# Nanobody mutations against an Anaerolineae HTH dtxR-type domain-containing protein

The target is an HTH dtxR-type domain-containing protein from Anaerolineae.

Target sequence: MRRVRTQRLQSIWQIVEQEPGIRPSRVAQKLGVPRSSVTRALPAMDDAGLMLSQSPKGGLWPWKRIK

Starting nanobody, numbered sequentially rather than by an antibody scheme: EVQLQASGGGLVQAGGSLRLSCAASGRTDDILAMAWFRQAPGKEREFVTAINWLPGRTSYTDSVKGRFTISRDNAKNTVYLEMNSLKPEDTAVYYCATYTRPLRGGRYRESDVDYWGQGTQVTVSS

The two are predicted to dock like this:
């Protein structure tokens, strides 16, 4: 069983919030991780209440945050 | 720049089912979510359900939970609303809506809708 680090989820959220529409590859570049590490984390972000929406163009947008 | 074509409404007896469709066309590249609203005679238009583009998270107003299911076919830019166990109080014009900007406060607000469809009538007889 793999766990997605809470720190990574928070870092992804912060980057997307600062740059709405950012692509997963650019997020990965900023974090120094493979692109797949970002895309695989997206379901866990929803479970953590850090919900994004990804547009047809592939950009990531802040959608809803549950405190 | 986004056109929304809603269809599938009709007359049905209480307890029956209907499936609505809403096809989006035009400049669809920035759609972040699609939603259904409804307006009963003499009432304000109210939120029913929504689904974001990806990962496809759904939201439902309480009165339809467990009876209505929203789904999407992203290849066709289409959302569906499967309505089961219909009640007379579900009678309304159902409108498809799109969001192309982030939600304010995480809420699907009518005032933040970017594009509306023309609506389709659903009538549930007792």
């Amino acid at each position: 069983m793999r766990r997605v680090r809470t720190q990574r989820l928070q870092s992804i959220w912060q980057i997307v919030e600062q740059e709405p529409g950012i692509r997963p590859s650019r997020v990965a570049q900023k974090l120094g991780v493979p692109r797949s590490s970002v895309t695989r984390a997206l379901p866990a972000m929803d479970d953590a209440g850090l919900m994004l929406s990804q547009s047809p163009k592939g950009g990531l947008w802040p959608w809803k945050r549950i405190k | 720049e986004v056109q929304l074509q809603a269809s599938g409404g009709g007359l049905v007896q209480a307890g029956g089912s209907l499936r609505l469709s809403c096809a989006a066309s035009g400049r669809t590249d920035d759609i972040l979510a699609m939603a259904w609203f409804r307006q009963a005679p003499g009432k304000e238009r109210e939120f029913v359900t929504a689904i974001n583009w990806l990962p496809g998270r759904t939201s439902y107003t309480d009165s339809v939970k467990g009876r209505f299911t929203i789904s999407r076919d992203n290849a066709k830019n289409t959302v569906y609303l499967e309505m089961n166990s219909l009640k007379p109080e579900d009678t309304a014009v159902y409108y498809c809506a799109t969001y192309t900007r982030p939600l304010r406060g995480g809420r699907y607000r009518e005032s933040d809708v970017d594009y509306w469809g023309q609506g389709t009538q659903v009538t549930v007889s007792s």

All structures and binding outcomes here are computed predictions, not measurements.

## L32I+N52D

Basically, L32I+N52D pushes predicted binding downward. In CDR1, Ile32 still meets target Ser55 and Trp61 but loses Leu32's contacts with target Ser53 and Trp63. In CDR2, Asn52 hydrogen-bonds to the backbone of target Leu52, whereas Asp52 bonds to target Ser53 instead. Isoleucine's earlier branching or aspartate's charge may fit poorly, but the pair does not separate them. The starting design remains the baseline.

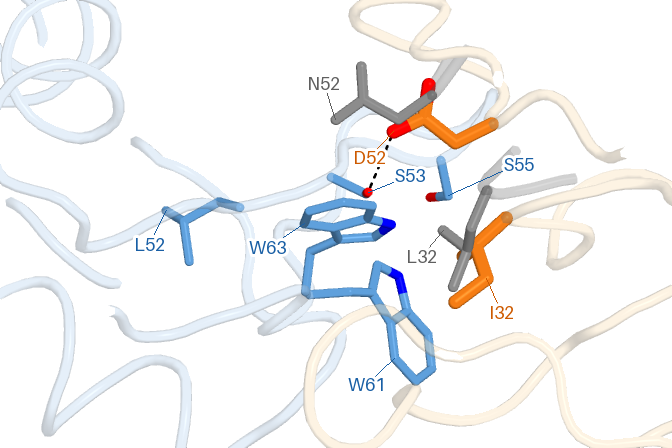
L32I+N52D near target Leu52, Ser53, Ser55, Trp61 and Trp63, with old side chains gray, new ones orange and target residues blue. These views use one predicted model apiece and draw its polar contacts as dashes; the discussion ignores those that don't recur across predictions.

## D30Y+L103E

D30Y+L103E — predicted call: far worse. Binder Asp30 forms a salt bridge with target Lys57, which neutral Tyr30 only grazes. In CDR3, Glu103 keeps Leu103's contact with target Trp63 and adds a hydrogen bond to it. Binder Asp29 takes over the bridge to Lys57, so lost charge pairing is at best a partial explanation. An acid beside the Trp63 ring may also be costly. Neither mutation is kept.

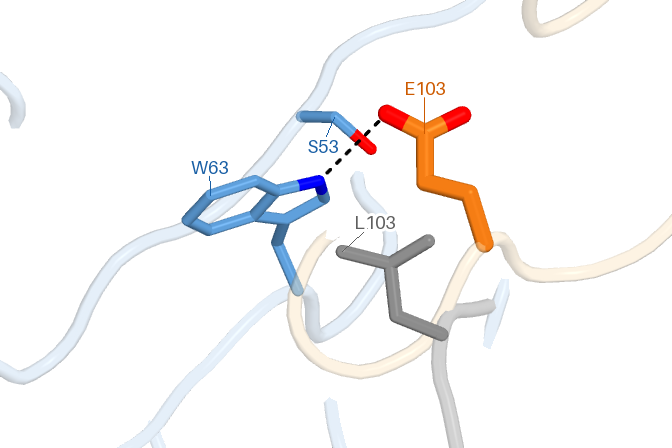
L103E with target Ser53 and Trp63.

## W53T+Y108L

On this prediction, W53T+Y108L would make binding much weaker. In the baseline, binder Trp53 lies across target Gln54, Ser55 and Pro56, while binder Tyr108 rests against target Trp63 and hydrogen-bonds to it. The mutant cannot be placed reliably, so its contacts are unknown. Smaller side chains plausibly fail to cover what the aromatic rings do. The baseline stands.

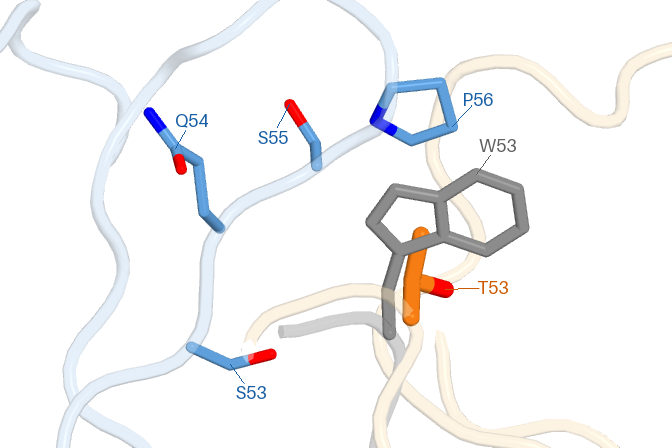
W53T beside target Ser53, Gln54, Ser55 and Pro56.

## W53L+R57N

Relative to the baseline, W53L+R57N makes the modelled interaction much weaker. Binder Arg57 forms a salt bridge with target Asp46 and leans on target Met51. Asparagine has neither its charge nor its reach, and leucine offers less surface than binder Trp53. Either loss could matter, and no dependable pose emerges to examine. The mutant is dropped.

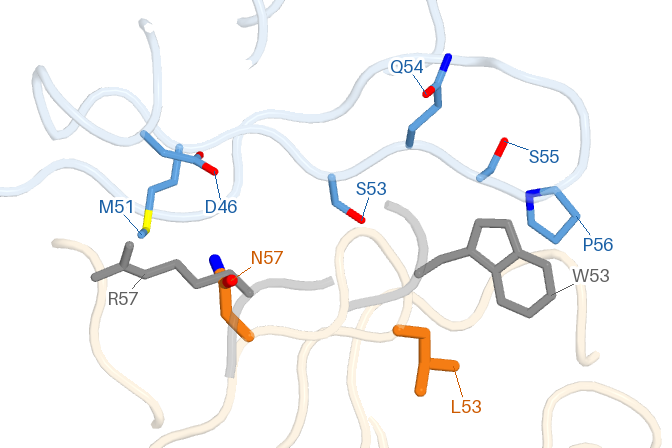
W53L+R57N with target Asp46, Met51 and Ser53 through Pro56.

## L103R+E110L

L103R+E110L likely disfavors complex formation in the model. Binder Arg103 sits against target Trp63 as the leucine does, and binder position 110 has no stable target contact either way. Binder Leu32 and Ala33 lose touch with Trp63, while binder Gly106 gains a backbone hydrogen bond to it. These mixed changes do not clearly explain the decline, and the baseline is unchanged.

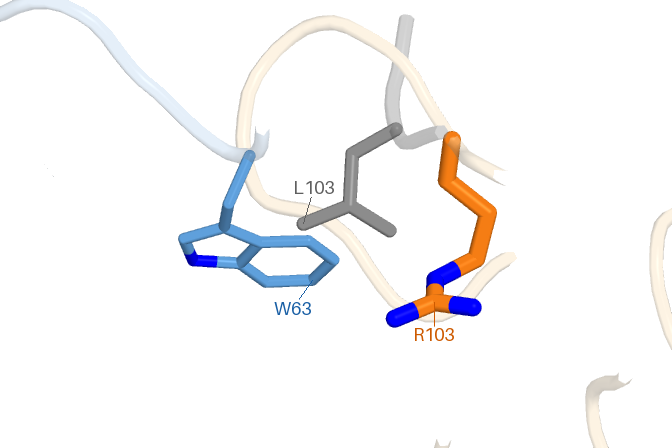
L103R next to target Trp63.

## D30E+L103E

The binder with D30E+L103E is predicted to underperform the baseline. Binder Glu30 keeps the negative charge yet loses the salt bridge with target Lys57, suggesting that side-chain length matters too. Binder Glu103 only brushes target Pro62 and Trp63, where leucine gives the Trp63 ring a nonpolar partner. Either change may be responsible, and neither is carried forward.

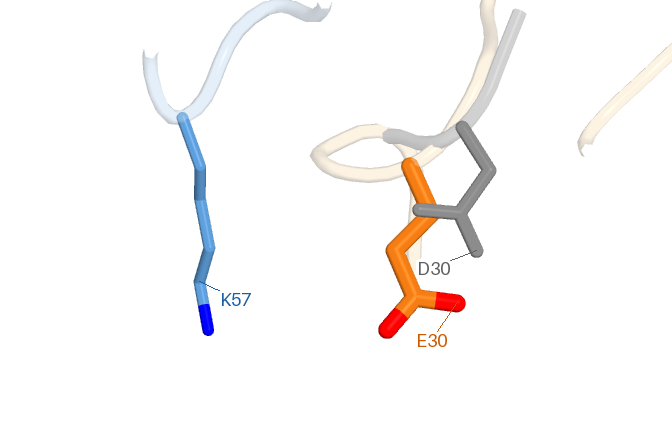
D30E and target Lys57.

## L32W+P55F

Basically, L32W+P55F pushes predicted binding sharply downward. Binder Leu32 nestles among target Ser53, Ser55, Trp61 and Trp63, a space that may be too tight for tryptophan. Binder Pro55 hardly reaches target Leu52, but its rigid ring could help shape CDR2. With no trustworthy pose for the mutant, both ideas remain inferences. The starting design stays.

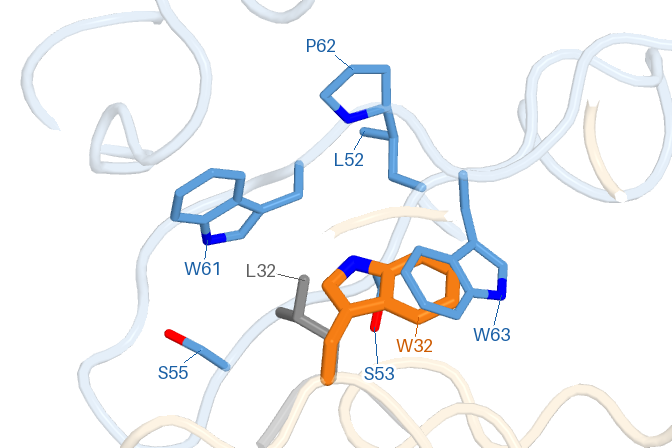
L32W overlaid on the baseline pose, among target Ser53, Ser55, Trp61 and Trp63.

## P102M+L103H

P102M+L103H — predicted call: better. Binder Pro102 contacts target Trp61, whereas Met102 reaches both Trp61 and Trp63. Binder His103 only skims Trp63. A flexible, nonpolar methionine plausibly suits these aromatic rings, though this pair does not isolate it.

Elsewhere, binder Asn52 gains a hydrogen bond to target Ser53, and binder Arg57 to the backbone of target Leu52. Binder Leu32 picks up target Gln54 but gives up its Ser53 hydrogen bond and Trp63 contact, so those appear dispensable. This mutant becomes the baseline.

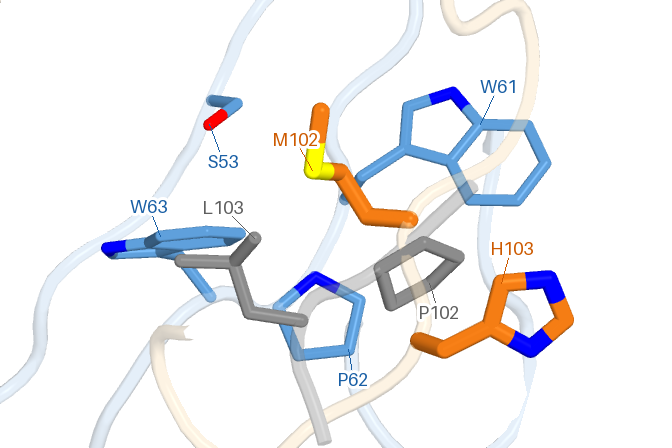
P102M+L103H with target Ser53, Trp61, Pro62 and Trp63.

## D29I+R57F

On this prediction, D29I+R57F would make binding much weaker. Binder Asp29 lies against target Lys57, their backbones hydrogen-bonded. Binder Arg57 now engages target Asp46, Met51, Leu52 and Trp63. Phenylalanine can supply neither its salt bridge nor its side-chain hydrogen bond, a likely cost, although Ile29 may contribute. The mutant's placement is too uncertain to read, and P102M+L103H remains the baseline.

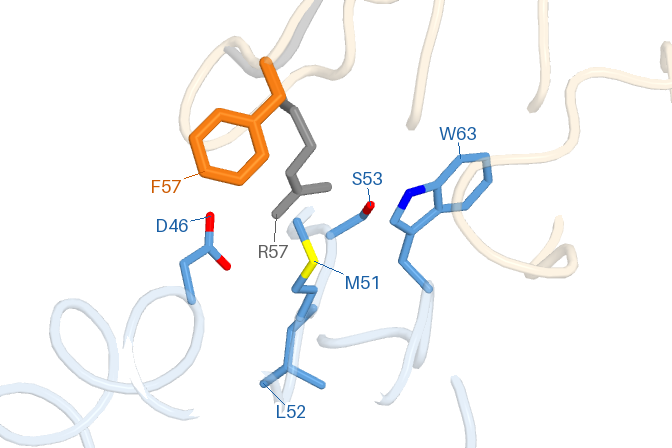
R57F overlaid on the baseline pose, near target Asp46, Met51, Leu52 and Trp63.

## D29S+M102P

Relative to the baseline, D29S+M102P makes the computed interaction much weaker. Binder Ser29 still touches target Lys57 but lacks the backbone hydrogen bond. Restoring binder Pro102 keeps the contact with target Trp61 and drops that with Trp63, against which binder His103 now settles. Histidine may be a poor stand-in for methionine there, but the loss at position 29 could matter as well. The mutant is discarded.

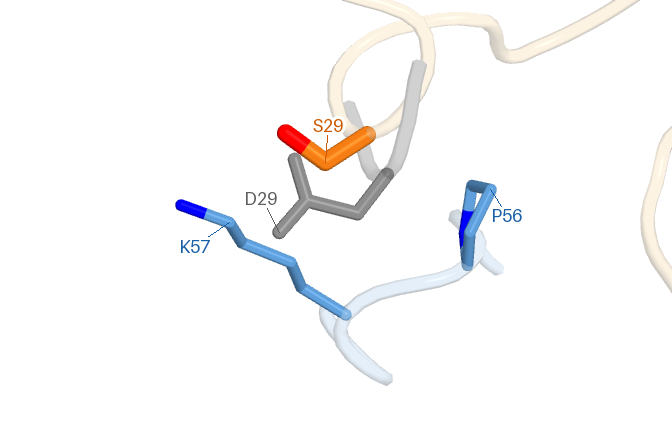
D29S beside target Pro56 and Lys57.

## T100N+M102P

T100N+M102P likely disfavors complex formation, as modelled. Binder Thr100 has only a marginal contact with target Trp61, and Asn100 has no persistent one. Binder Pro102 again fails to reach target Trp63, and binder Leu32 again slips off target Ser53 and Gln54. Both proline reversions point toward a benefit from Met102, though each carries another mutation. The baseline keeps Thr100 and Met102.

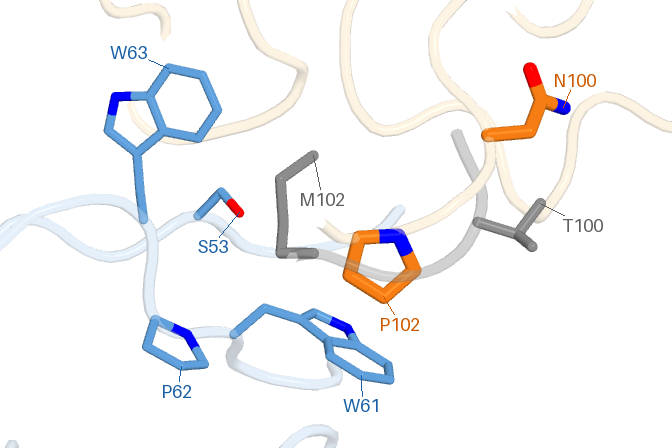
T100N+M102P with target Ser53, Trp61, Pro62 and Trp63.

## G106W+Y108W

The binder with G106W+Y108W is expected to fall far short of the baseline. Binder Gly106 pairs backbone to backbone with target Trp63. Trp106 trades that bond for one to the backbone of target Pro62, and both new rings lie against Trp63. Binder Leu32 meanwhile loses target Ser53 and Gln54, so the added bulk may disturb how the nanobody seats. Neither mutation is kept.

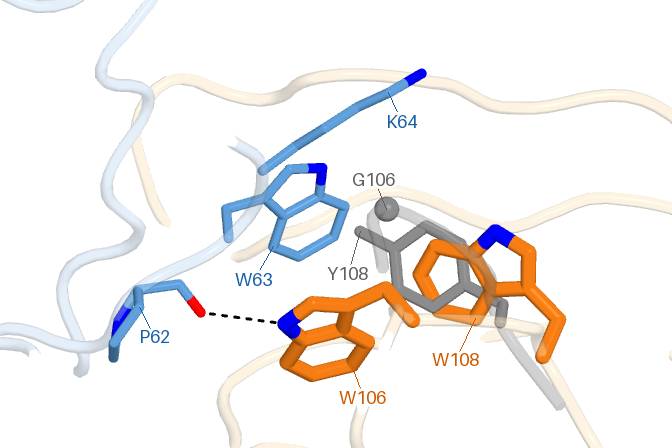
G106W+Y108W around target Pro62, Trp63 and Lys64.

## D29T+Y108F

Basically, D29T+Y108F pushes computed binding far downward. Binder Thr29 loses the backbone hydrogen bond with target Lys57 and only grazes that residue and neighboring Pro56. Binder Phe108 retains the contact with target Trp63. The visible loss is at position 29, as with serine, suggesting that aspartate helps position CDR1. A role for the tyrosine hydroxyl is not excluded. The baseline holds.

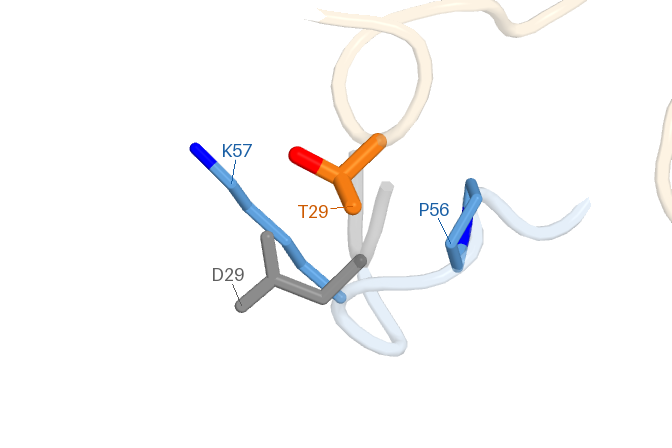
D29T near target Pro56 and Lys57.

## L54P+Y108R

L54P+Y108R — predicted call: far worse. Binder Leu54 rests on target Gln54, and their backbones share a hydrogen bond. Proline lacks an amide hydrogen and restricts the chain, so it could break this pairing. Binder Arg108 also replaces an aromatic neighbor of target Trp63 with a charge. No reliable complex is available to check either idea, and the mutant is set aside.

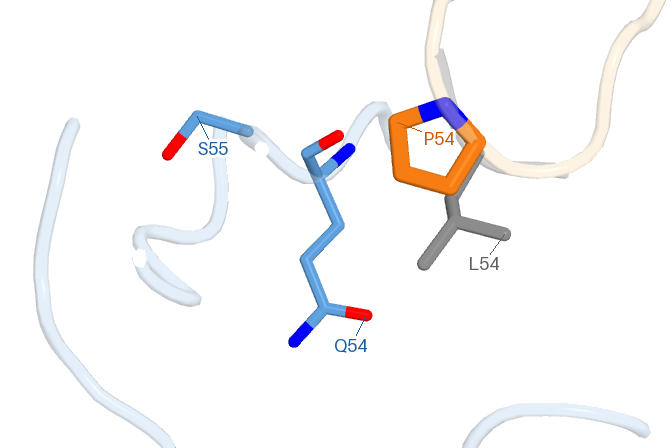
L54P overlaid on the baseline pose, beside target Gln54 and Ser55.

## L32A+Y108N

On this prediction, L32A+Y108N would weaken binding greatly. Binder Leu32 spans target Ser53, Gln54, Ser55 and Trp61, whereas Ala32 reaches only Trp61. Binder Asn108 loses the tyrosine's hold on target Trp63, and the backbone bond from binder Gly106 to Trp63 disappears too. The smaller side chains probably leave this surface poorly covered. The baseline is retained.

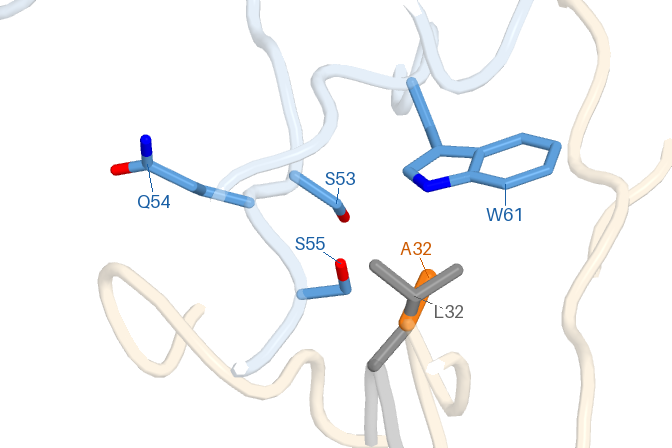
L32A with target Ser53, Gln54, Ser55 and Trp61.

## R104K+G105K

Relative to the baseline, R104K+G105K makes the predicted interaction stronger. Binder Arg104 makes only glancing contact with target Glu17, Pro62 and Trp63. Lys104 settles against target Trp13, Glu17 and Pro62, forming a salt bridge with Glu17 and a backbone hydrogen bond with Pro62. Its slimmer tip may fit where arginine's broad guanidinium does not.

Binder Lys105 preserves glycine's backbone bond with target Trp63, while binder Met102 loses target Trp61. The new contacts center on position 104, but Lys105 could help by reshaping the loop. Both mutations enter the baseline.

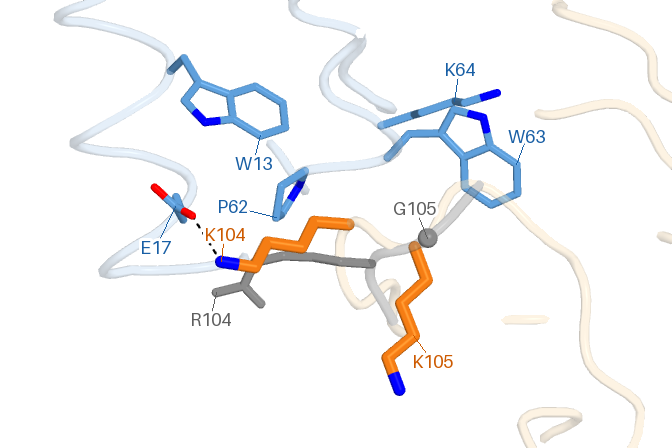
R104K+G105K among target Trp13, Glu17, Pro62, Trp63 and Lys64.

## N52Q+G106L

N52Q+G106L likely disfavors formation of the modelled complex. The longer binder Gln52 leans on target Trp63 instead of hydrogen-bonding to target Ser53. Binder Leu106 loses glycine's backbone bond with Trp63, and binder Lys104 lets go of target Trp13 and Pro62. As with tryptophan, a side chain at 106 may distort the loop, though the change at 52 could share the blame. The baseline does not change.

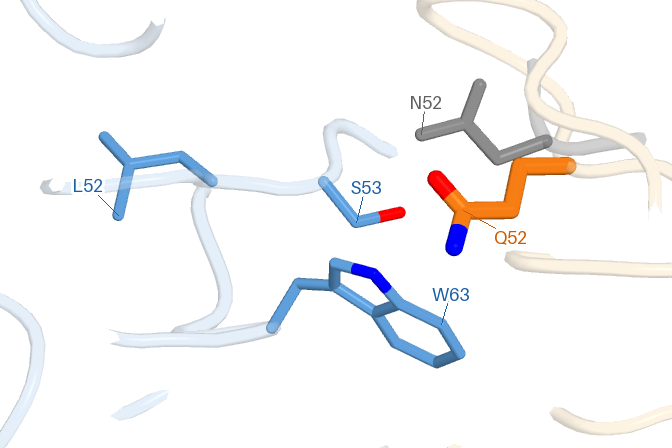
N52Q near target Leu52, Ser53 and Trp63.

## R57Y+R101M

The binder with R57Y+R101M is predicted to trail the baseline by a wide margin. Tyrosine, like asparagine and phenylalanine, cannot reproduce the salt bridge from binder Arg57 to target Asp46. Binder Arg101 lies against target Trp61, where methionine would forfeit any attraction between a cation and the ring. The mutant has no well-defined pose to confirm either loss, and it is dropped.

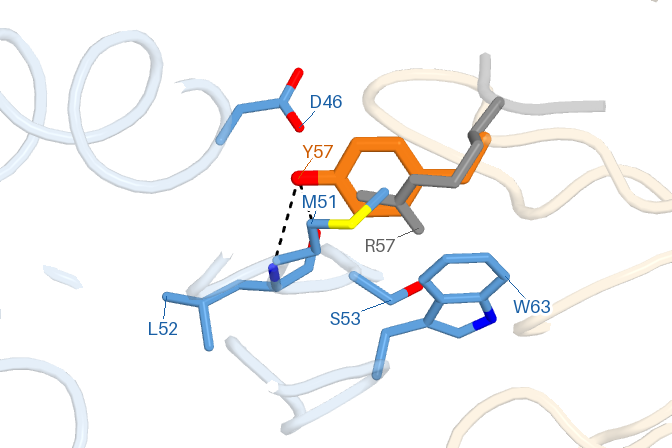
R57Y with target Asp46, Met51, Leu52, Ser53 and Trp63.

## The final design

The best design carries P102M+L103H+R104K+G105K. It is predicted to bind far better than the start, with a confidently modelled interface.

Final sequence: EVQLQASGGGLVQAGGSLRLSCAASGRTDDILAMAWFRQAPGKEREFVTAINWLPGRTSYTDSVKGRFTISRDNAKNTVYLEMNSLKPEDTAVYYCATYTRMHKKGRYRESDVDYWGQGTQVTVSS

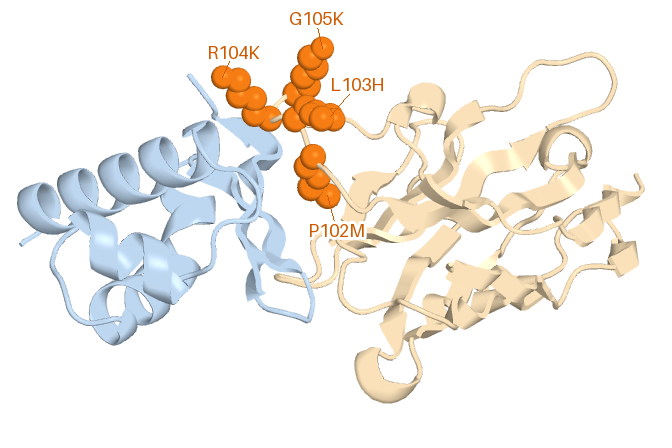
The final complex, with the target pale blue, the binder pale orange and side chains that differ from the start as orange spheres.

## What this target wants from a binder

The predictions favor a binder that follows the target from Met51 to Trp63, combining backbone hydrogen bonds, nonpolar contact and well-placed charges. Because the mutations come in pairs, preferences at single positions are inferred.

In CDR1, they favor aspartates at 29 and 30 beside target Lys57, and a medium-sized leucine at 32. In CDR2, they favor Asn52 bonding to target Ser53, a broad Trp53 over target Ser55 and Pro56, Leu54 pairing its backbone with target Gln54, and a long, positive Arg57 reaching target Asp46.

In CDR3, they favor flexible Met102, accompanied by His103, and aromatic Tyr108 at target Trp63. Lys104 extends the interface to target Trp13 and Glu17, while Lys105 and Gly106 bond to the backbone of Trp63.

The changes to avoid, on these predictions, are neutralizing binder positions 29, 30 or 57, reshaping Leu32, shrinking Trp53, putting proline at 54, adding bulk at 106 and replacing Tyr108. Even conservative swaps need checking, since side chains of like charge can make quite different contacts here.